# Minibinder mutations against YALI0E21219p

A leucine on one helix of YALI0E21219p presents its greasy side chain amid a surface rich in arginine and lysine. This protein is the target of a three-helix minibinder of 77 residues.

Target sequence: MAKVSCDVSSSRRKSRKAHFSASSAERRILMSAPLSKELREKYKIRSLPIRKDDTVTVARGAYKGREGKVSQVYRLKFSVQVNSVSKDKASGAAVPVNFNASKLLITSLNLDADRKALIKRKSGVDCE

Starting binder: SREEEMIRRPMISQVRWLIREVRDILRENPRNSRKARRARRILRELYRLLRMLRRKRESVGVLFRWFARILEEVQRL

Folding the sequences together gives this model.
Amino acid sequence: MAKVSCDVSSSRRKSRKAHFSASSAERRILMSAPLSKELREKYKIRSLPIRKDDTVTVARGAYKGREGKVSQVYRLKFSVQVNSVSKDKASGAAVPVNFNASKLLITSLNLDADRKALIKRKSGVDCE
Amino acid sequence: SREEEMIRRPMISQVRWLIREVRDILRENPRNSRKARRARRILRELYRLLRMLRRKRESVGVLFRWFARILEEVQRL
């Protein structure tokens, strides 16, 4: 269908019907990845919403065993990209592989103030 | 509905991971322990939630709130 002028009637109705879309916070929860055994013991948390600069290992799938640092987190697409993992297109160009966060394992945390606060809220552990 | 499916898919992936996690907890704990009893209850809820997610009959919001509660329960195991 060709793009028409902004007839808000049907677009507004569709937007109101889809108002129950996940908020930014809800999308973060759906983007949770398990922590390694060492991190679980240290921080007393089984999983955390994944974020850029976390170090991860691919735990499942065709790229199982690959390690890398999270380069991008796309909460709208529910995709995570890891800097050491890409695939080649037929043209020879390398494109990033998109991962579901639940298939990654966090092996090292990017600890900034926001992350430390989140850990304290979830488990009560103060980060050094 | 497309937005709902985009949310449903990662929720299913999270529920499957939680099922694996709870099953590992059950293997690691005595059958009659308090932790194992709690884990079995949570596992039953997870399978029910997974079924509801696959059947696509409930609103995504209801299922998400249920998922979020279970996630916190697993964290406290």

All structures and binding effects here are computed, not measured. Each variant mutates the running best, initially the starting binder, and is compared with it.

## P10Q

Q: Does binding get worse or better with P10Q?

A: Better, the prediction says. Pro10, in the binder's first helix, only rests against the target's Phe78. Glutamine keeps that contact, reaches the target's Leu30, and hydrogen-bonds to the Leu30 backbone and Asn100. These added links probably explain the gain, and removing proline may also steady the helix. P10Q is carried forward.

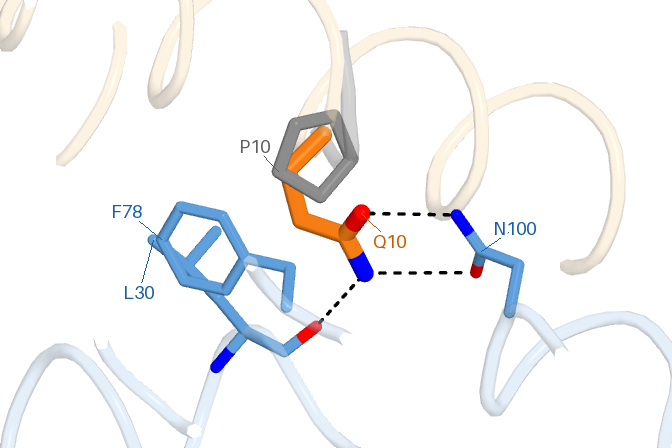
P10Q, with the old side chain in gray, the new in orange, and the target's Leu30, Phe78 and Asn100 in blue. The close-ups each come from a single predicted structure, whose polar contacts are dashed; the discussion ignores those that don't recur across predictions.

## Q75N

Q: Does Q75N make this a weaker binder?

A: No, predicted binding is about unchanged. Gln75, in the third helix, touches the target's Ile45 and hydrogen-bonds to the backbone of Lys44 and Arg46. The shorter asparagine bonds to the target's Ser47 instead, apparently an even trade. Gln75 stays.

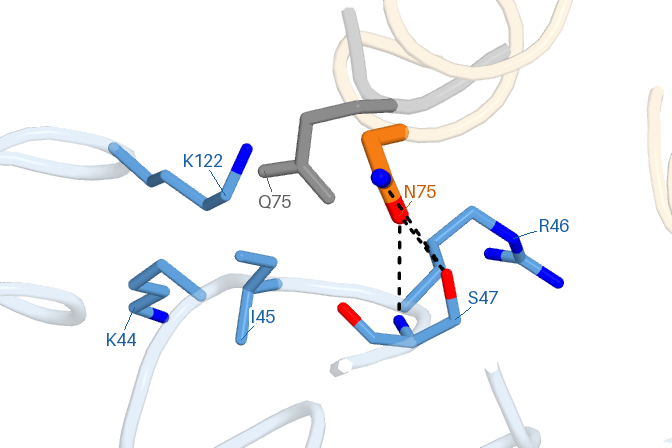
Q75N beside target residues Lys44 through Ser47.

## E4D/I7L/F64D/Q75E

Q: Does E4D/I7L/F64D/Q75E improve on the running best?

A: No, predicted binding falls sharply, and the variant cannot be placed reliably on the target. Previously, the binder's Glu4, Ile7 and Phe64 all meet the target's Phe20, with Phe64 also covering Leu30. Putting a charged aspartate against that greasy patch is a plausible cause, though the four mutations cannot be separated.

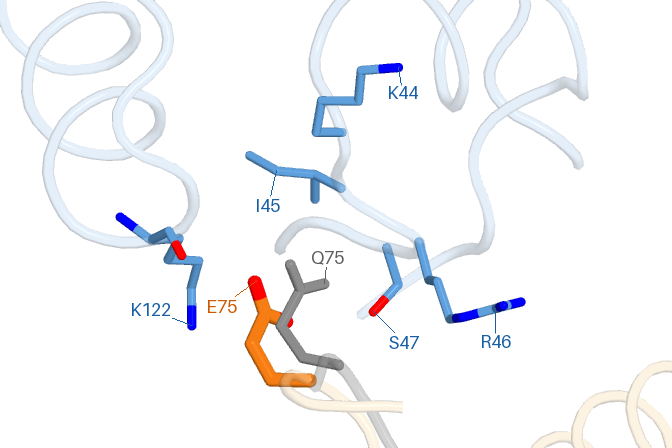
Q75E laid onto the earlier design's pose, near target residues Lys44 through Ser47.

## E4Q/M6S/Q10S/I25D

Q: Is binding worse or better with E4Q/M6S/Q10S/I25D?

A: Much worse, most likely, according to the modelling. Ser10 keeps the bond to the target's Leu30 backbone but loses Asn100 and the packing against Leu30. Ser6 gives up methionine's contact with the target's Lys77 and touches Phe78. Asp25 gains a salt bridge to the target's Arg46, which seems unable to offset the other changes.

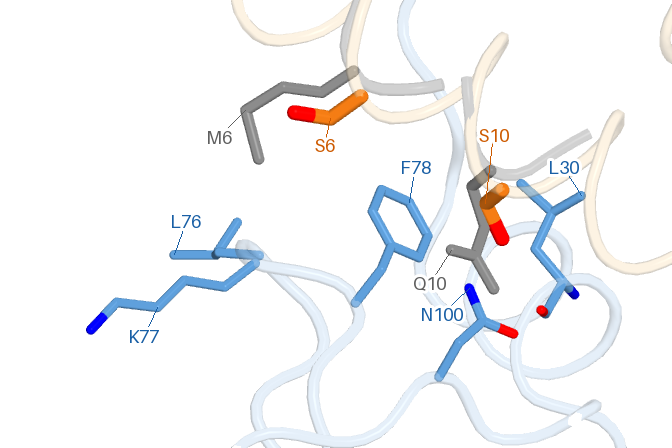
Q10S and M6S near the target's Leu30, Lys77, Phe78 and Asn100.

## Q10N/Q14K/E72W/Q75A

Q: Does Q10N/Q14K/E72W/Q75A weaken the binder?

A: Yes, it is predicted to be far weaker. Asn10 and Lys14 both lose the glutamines' hydrogen bonds to the target's Leu30 backbone. Trp72 forfeits a salt bridge to the target's Lys122, and Ala75 has no side chain capable of hydrogen bonding. Polar anchors vanish on two helices, and the losses may add up.

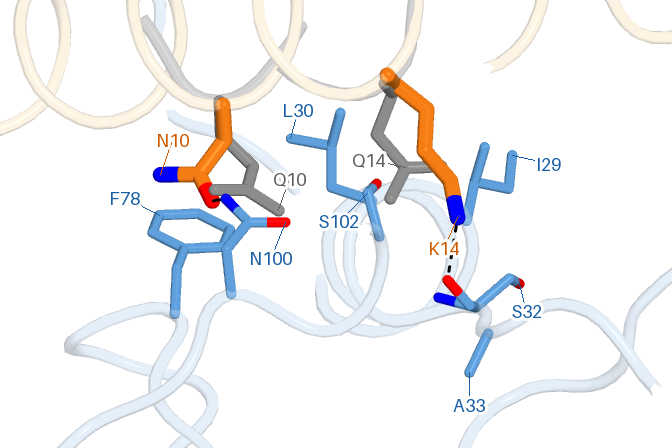
Q14K and Q10N near the target's Leu30, Ser32, Phe78 and Asn100.

## E4Y/R20K/E72M/Q75M

Q: Compared with the running best, does E4Y/R20K/E72M/Q75M bind better?

A: No, computed binding declines steeply. Tyr4 loses glutamate's hold on the target's His19 and Phe20, and Lys20 remains near the like-charged target Arg60. Met72 cannot pair with the target's Lys122, while Met75 trades backbone hydrogen bonds for a touch on the target's Ser47. Greasy side chains seem poor substitutes at these polar contacts.

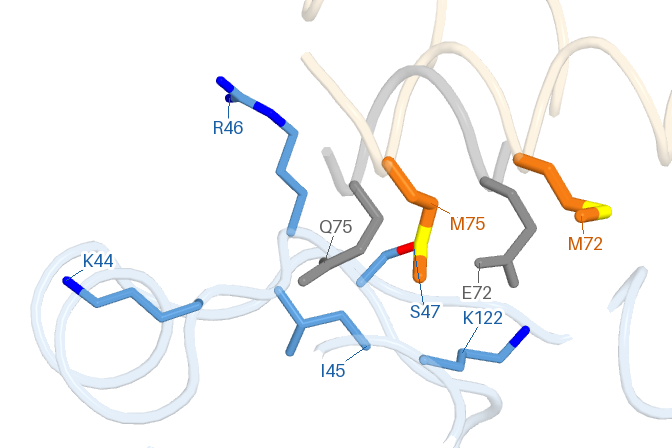
Q75M and E72M near the target's Arg46, Ser47 and Lys122.

## I70L

Q: Does I70L make binding worse or better?

A: Most likely neither, by prediction. This third-helix position makes no lasting contact with the target as either isoleucine or leucine, so the interface probably feels little of the swap. Ile70 stays.

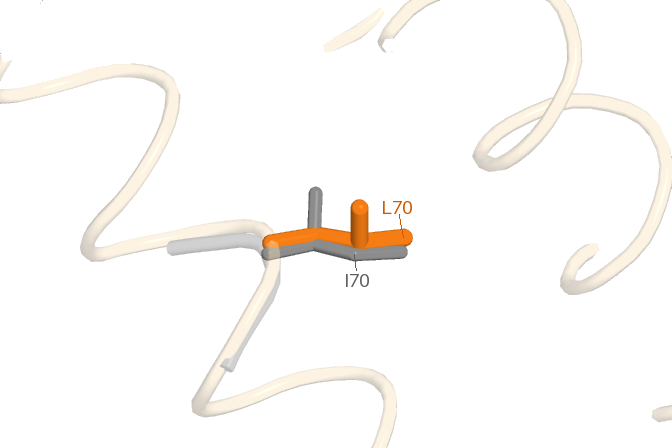
I70L, with no target residue close enough to draw.

## I7A/R20N/L71V/Q75L

Q: Is the I7A/R20N/L71V/Q75L variant a weaker binder?

A: Yes, it is expected to be much weaker. Ala7 still touches the target's Phe20 but falls short of Phe78. Leu75 lies against the target's Arg46 without glutamine's hydrogen bonds, and Asn20 and Val71 make no stable contact. Lost packing and bonding may outweigh any relief from removing the binder's Arg20 from beside the target's Arg60.

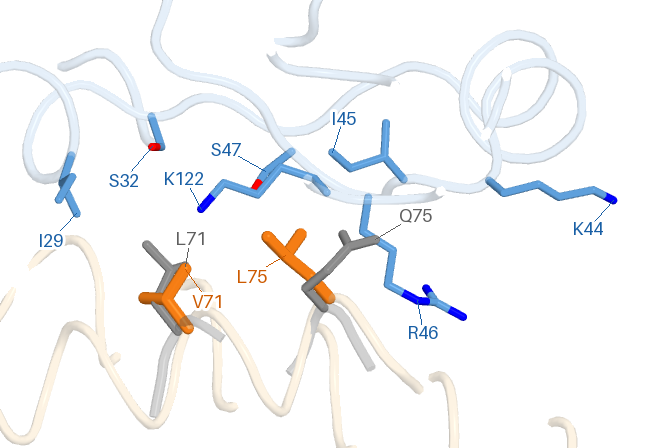
Q75L and L71V near the target's Ile29, Ser32, Arg46 and Ser47.

## R16E/W17M/I25V/Q75N

Q: Does R16E/W17M/I25V/Q75N improve binding over the running best?

A: Yes, predicted binding improves. Flexible Met17 keeps tryptophan's contacts with the target's Pro34 and Ser102 and exchanges Ser47 for Ser32. Asn75 hydrogen-bonds to the target's Ser47 and Arg46 backbone, while Val25 still touches Arg46. Glu16 has no steady partner, but its negative charge may suit this basic target. Q75N alone is neutral, so the gain probably involves the other mutations. All four are carried forward.

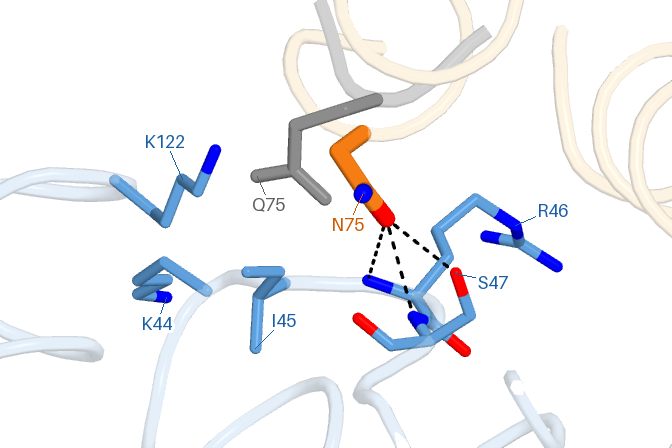
Q75N beside the target's Ile45, Arg46 and Ser47.

## E21L

Q: Does binding get worse or better with E21L?

A: Neither, as far as the prediction shows. In the first helix, Leu21 replaces glutamate's salt bridge to the target's Arg46 with packing against that residue, and still touches Pro34. Arginine's long stem offers nonpolar surface, which may compensate. Glu21 stays.

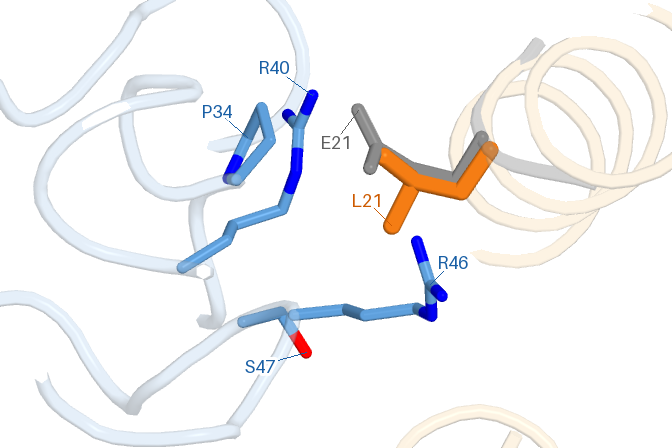
E21L near the target's Pro34, Arg40 and Arg46.

## A36G

Q: Does A36G weaken the binder?

A: No, modelled binding is about the same. This second-helix position has no steady target contact before or after. Glycine can loosen a helix, but no clear cost shows here. Ala36 stays.

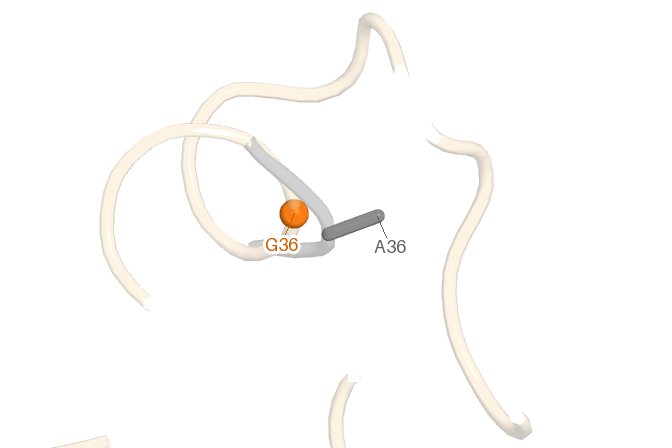
A36G, with no target residue near enough to show.

## E3D

Q: Does the E3D version bind better than the running best?

A: No, predicted binding is on a par. At the start of the first helix, the shorter aspartate loses glutamate's hydrogen bond and packing with the target's Ser21 but preserves the salt bridge to Arg27. The charge may matter more than the reach. Glu3 stays.

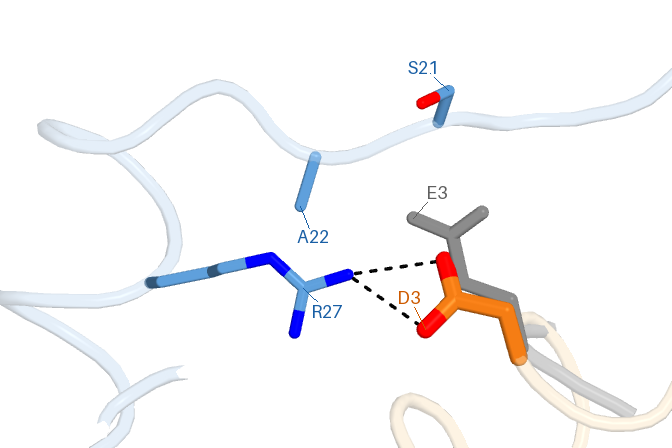
E3D near the target's Ser21, Ala22 and Arg27.

## Q10E/V25M/F64Y/E72R

Q: Is binding worse or better with Q10E/V25M/F64Y/E72R?

A: Worse, the modelling suggests. Glu10 lacks the amide hydrogen that glutamine donates to the target's Leu30 backbone, and Arg72 loses the salt bridge to the target's Lys122. Tyr64 gains a bond to the target's Glu26 backbone but leaves Ile29, while Met25 still touches Arg46. The two lost polar links are plausible causes, though neither is tested alone.

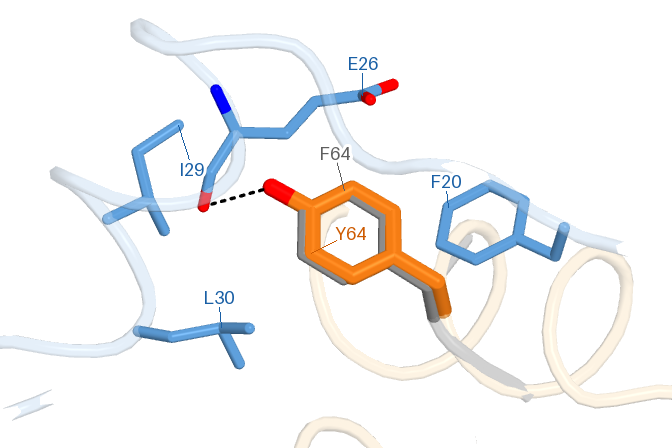
F64Y near the target's Phe20, Glu26, Ile29 and Leu30.

## Q10V/M17Y/E21M/K56R

Q: Does Q10V/M17Y/E21M/K56R make the binder weaker?

A: Yes, weaker in the prediction. Val10 preserves packing on the target's Leu30 and Phe78 but loses both of glutamine's hydrogen bonds. Tyr17 leaves the target's Ser32 and bonds to Ser47, Met21 drops the salt bridge to Arg46, and Arg56, in a binder loop, stays off the interface. Since leucine is tolerated at 21, positions 10 and 17 are likelier explanations.

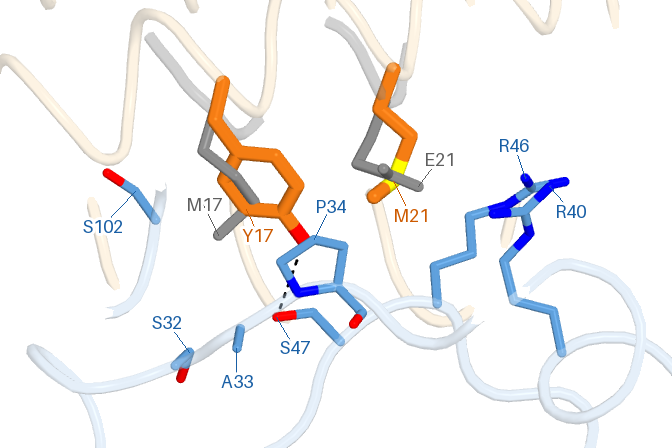
M17Y and E21M near the target's Ser32, Pro34, Arg46 and Ser47.

## E3S/Q10L/R20Q/E21R

Q: Does E3S/Q10L/R20Q/E21R improve on the running best?

A: No, predicted binding drops a long way. Ser3 loses the salt bridge to the target's Arg27, and Leu10 retains only the contact with Phe78. Gln20 gives up arginine's bond to the target's Ser102 backbone. Arg21 replaces an attraction to the target's Arg46 with a positive charge near Arg40, probably compounding those losses.

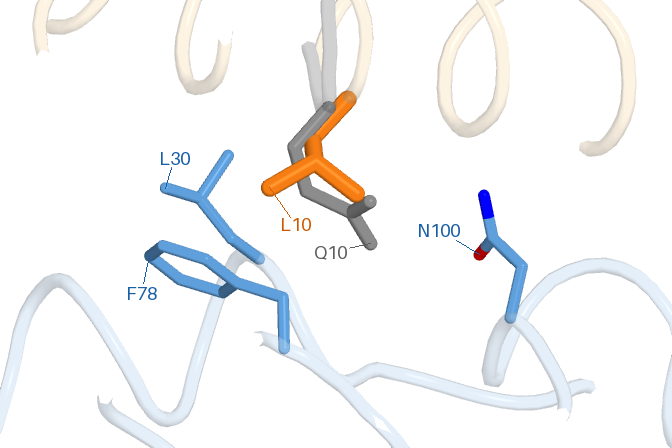
Q10L near the target's Leu30, Phe78 and Asn100.

## M17Y

Q: Does binding get worse or better with M17Y alone?

A: Worse, according to the prediction. Tyrosine keeps methionine's contacts, adds the target's Ala33 and hydrogen-bonds to Ser47. However, the binder's Asn75 loses its bond to that serine's side chain, and the binder's Arg20 loses its bond to the target's Ser102. A rigid ring may crowd these neighbours, so extra contacts need not mean a better fit. Met17 stays.

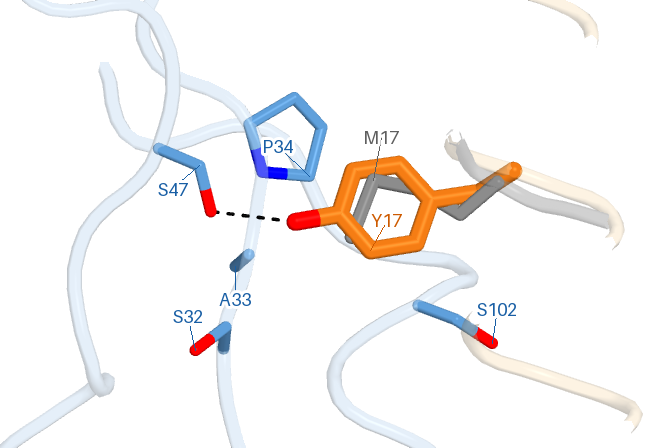
M17Y near the target's Ser32, Ala33, Pro34, Ser47 and Ser102.

## Q14R/V60P/L71F/N75Q

Q: Does Q14R/V60P/L71F/N75Q weaken the binder?

A: Yes, computed binding is far weaker. Arg14 keeps glutamine's backbone hydrogen bonds but stops packing on the target's Leu30, to which the binder's Gln10 and Met11 also lose links. Phe71 presses on the target's Ile29 and Ser32, which leucine only grazes, and Gln75 loses the target's Ile45 and Arg46. Pro60 still touches the target's Phe20 but may strain the third helix. Added bulk could be disturbing the fit around Leu30.

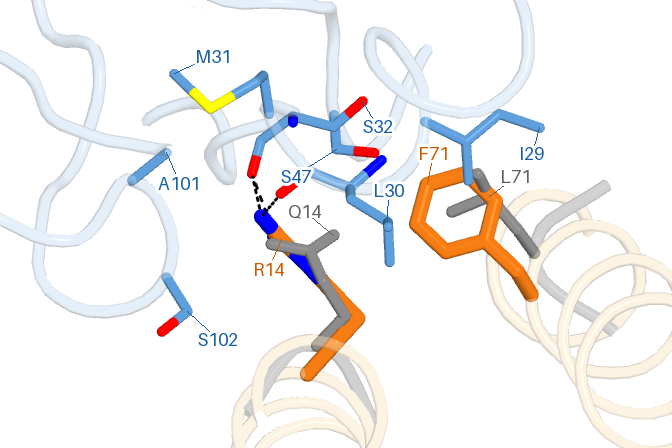
Q14R and L71F near the target's Ile29, Leu30, Ser32 and Ser102.

## The resulting design

The best design overall carries P10Q/R16E/W17M/I25V/Q75N. It is predicted to bind better than the starting binder, with a confidently modelled interface.

Final binder: SREEEMIRRQMISQVEMLIREVRDVLRENPRNSRKARRARRILRELYRLLRMLRRKRESVGVLFRWFARILEEVNRL

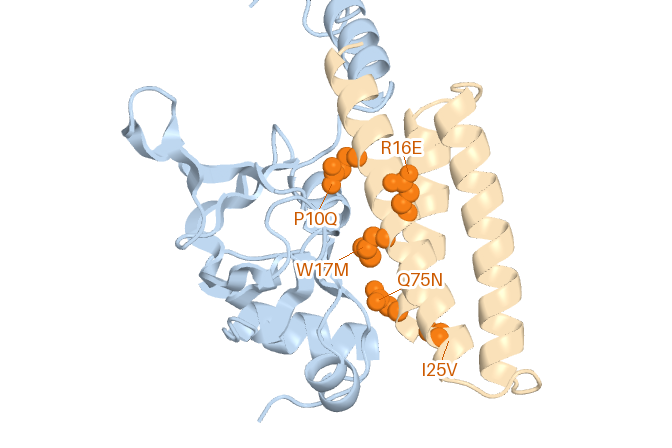
The final complex, with the target pale blue, the binder pale orange, and side chains that differ from the start as orange spheres.

## What this target wants

The predictions favor nonpolar cover over the target's Phe20, Leu30 and Phe78, supplied by the binder's Ile7, Met11, Val60, Phe64 and Phe67. Alongside it, they favor amides that reach the target's backbone: Gln10 to Leu30, Gln14 to Leu30 and Ser32, and asparagine or glutamine at 75 near Arg46. Gln10 has the clearest support, as its benefit appears in isolation.

Against the target's Pro34, methionine is preferred to tyrosine at binder position 17. Acidic residues at binder positions 3, 28 and 72 meet the target's Arg27, Arg40 and Arg46, and Lys122, respectively, while position 21 accepts glutamate or leucine.

The predictions argue against aromatic bulk at 17 and, less firmly because these mutations come in groups, against charge at 64, positive residues at 14, 21 or 72, and nonpolar replacements for the amides at 10 and 75.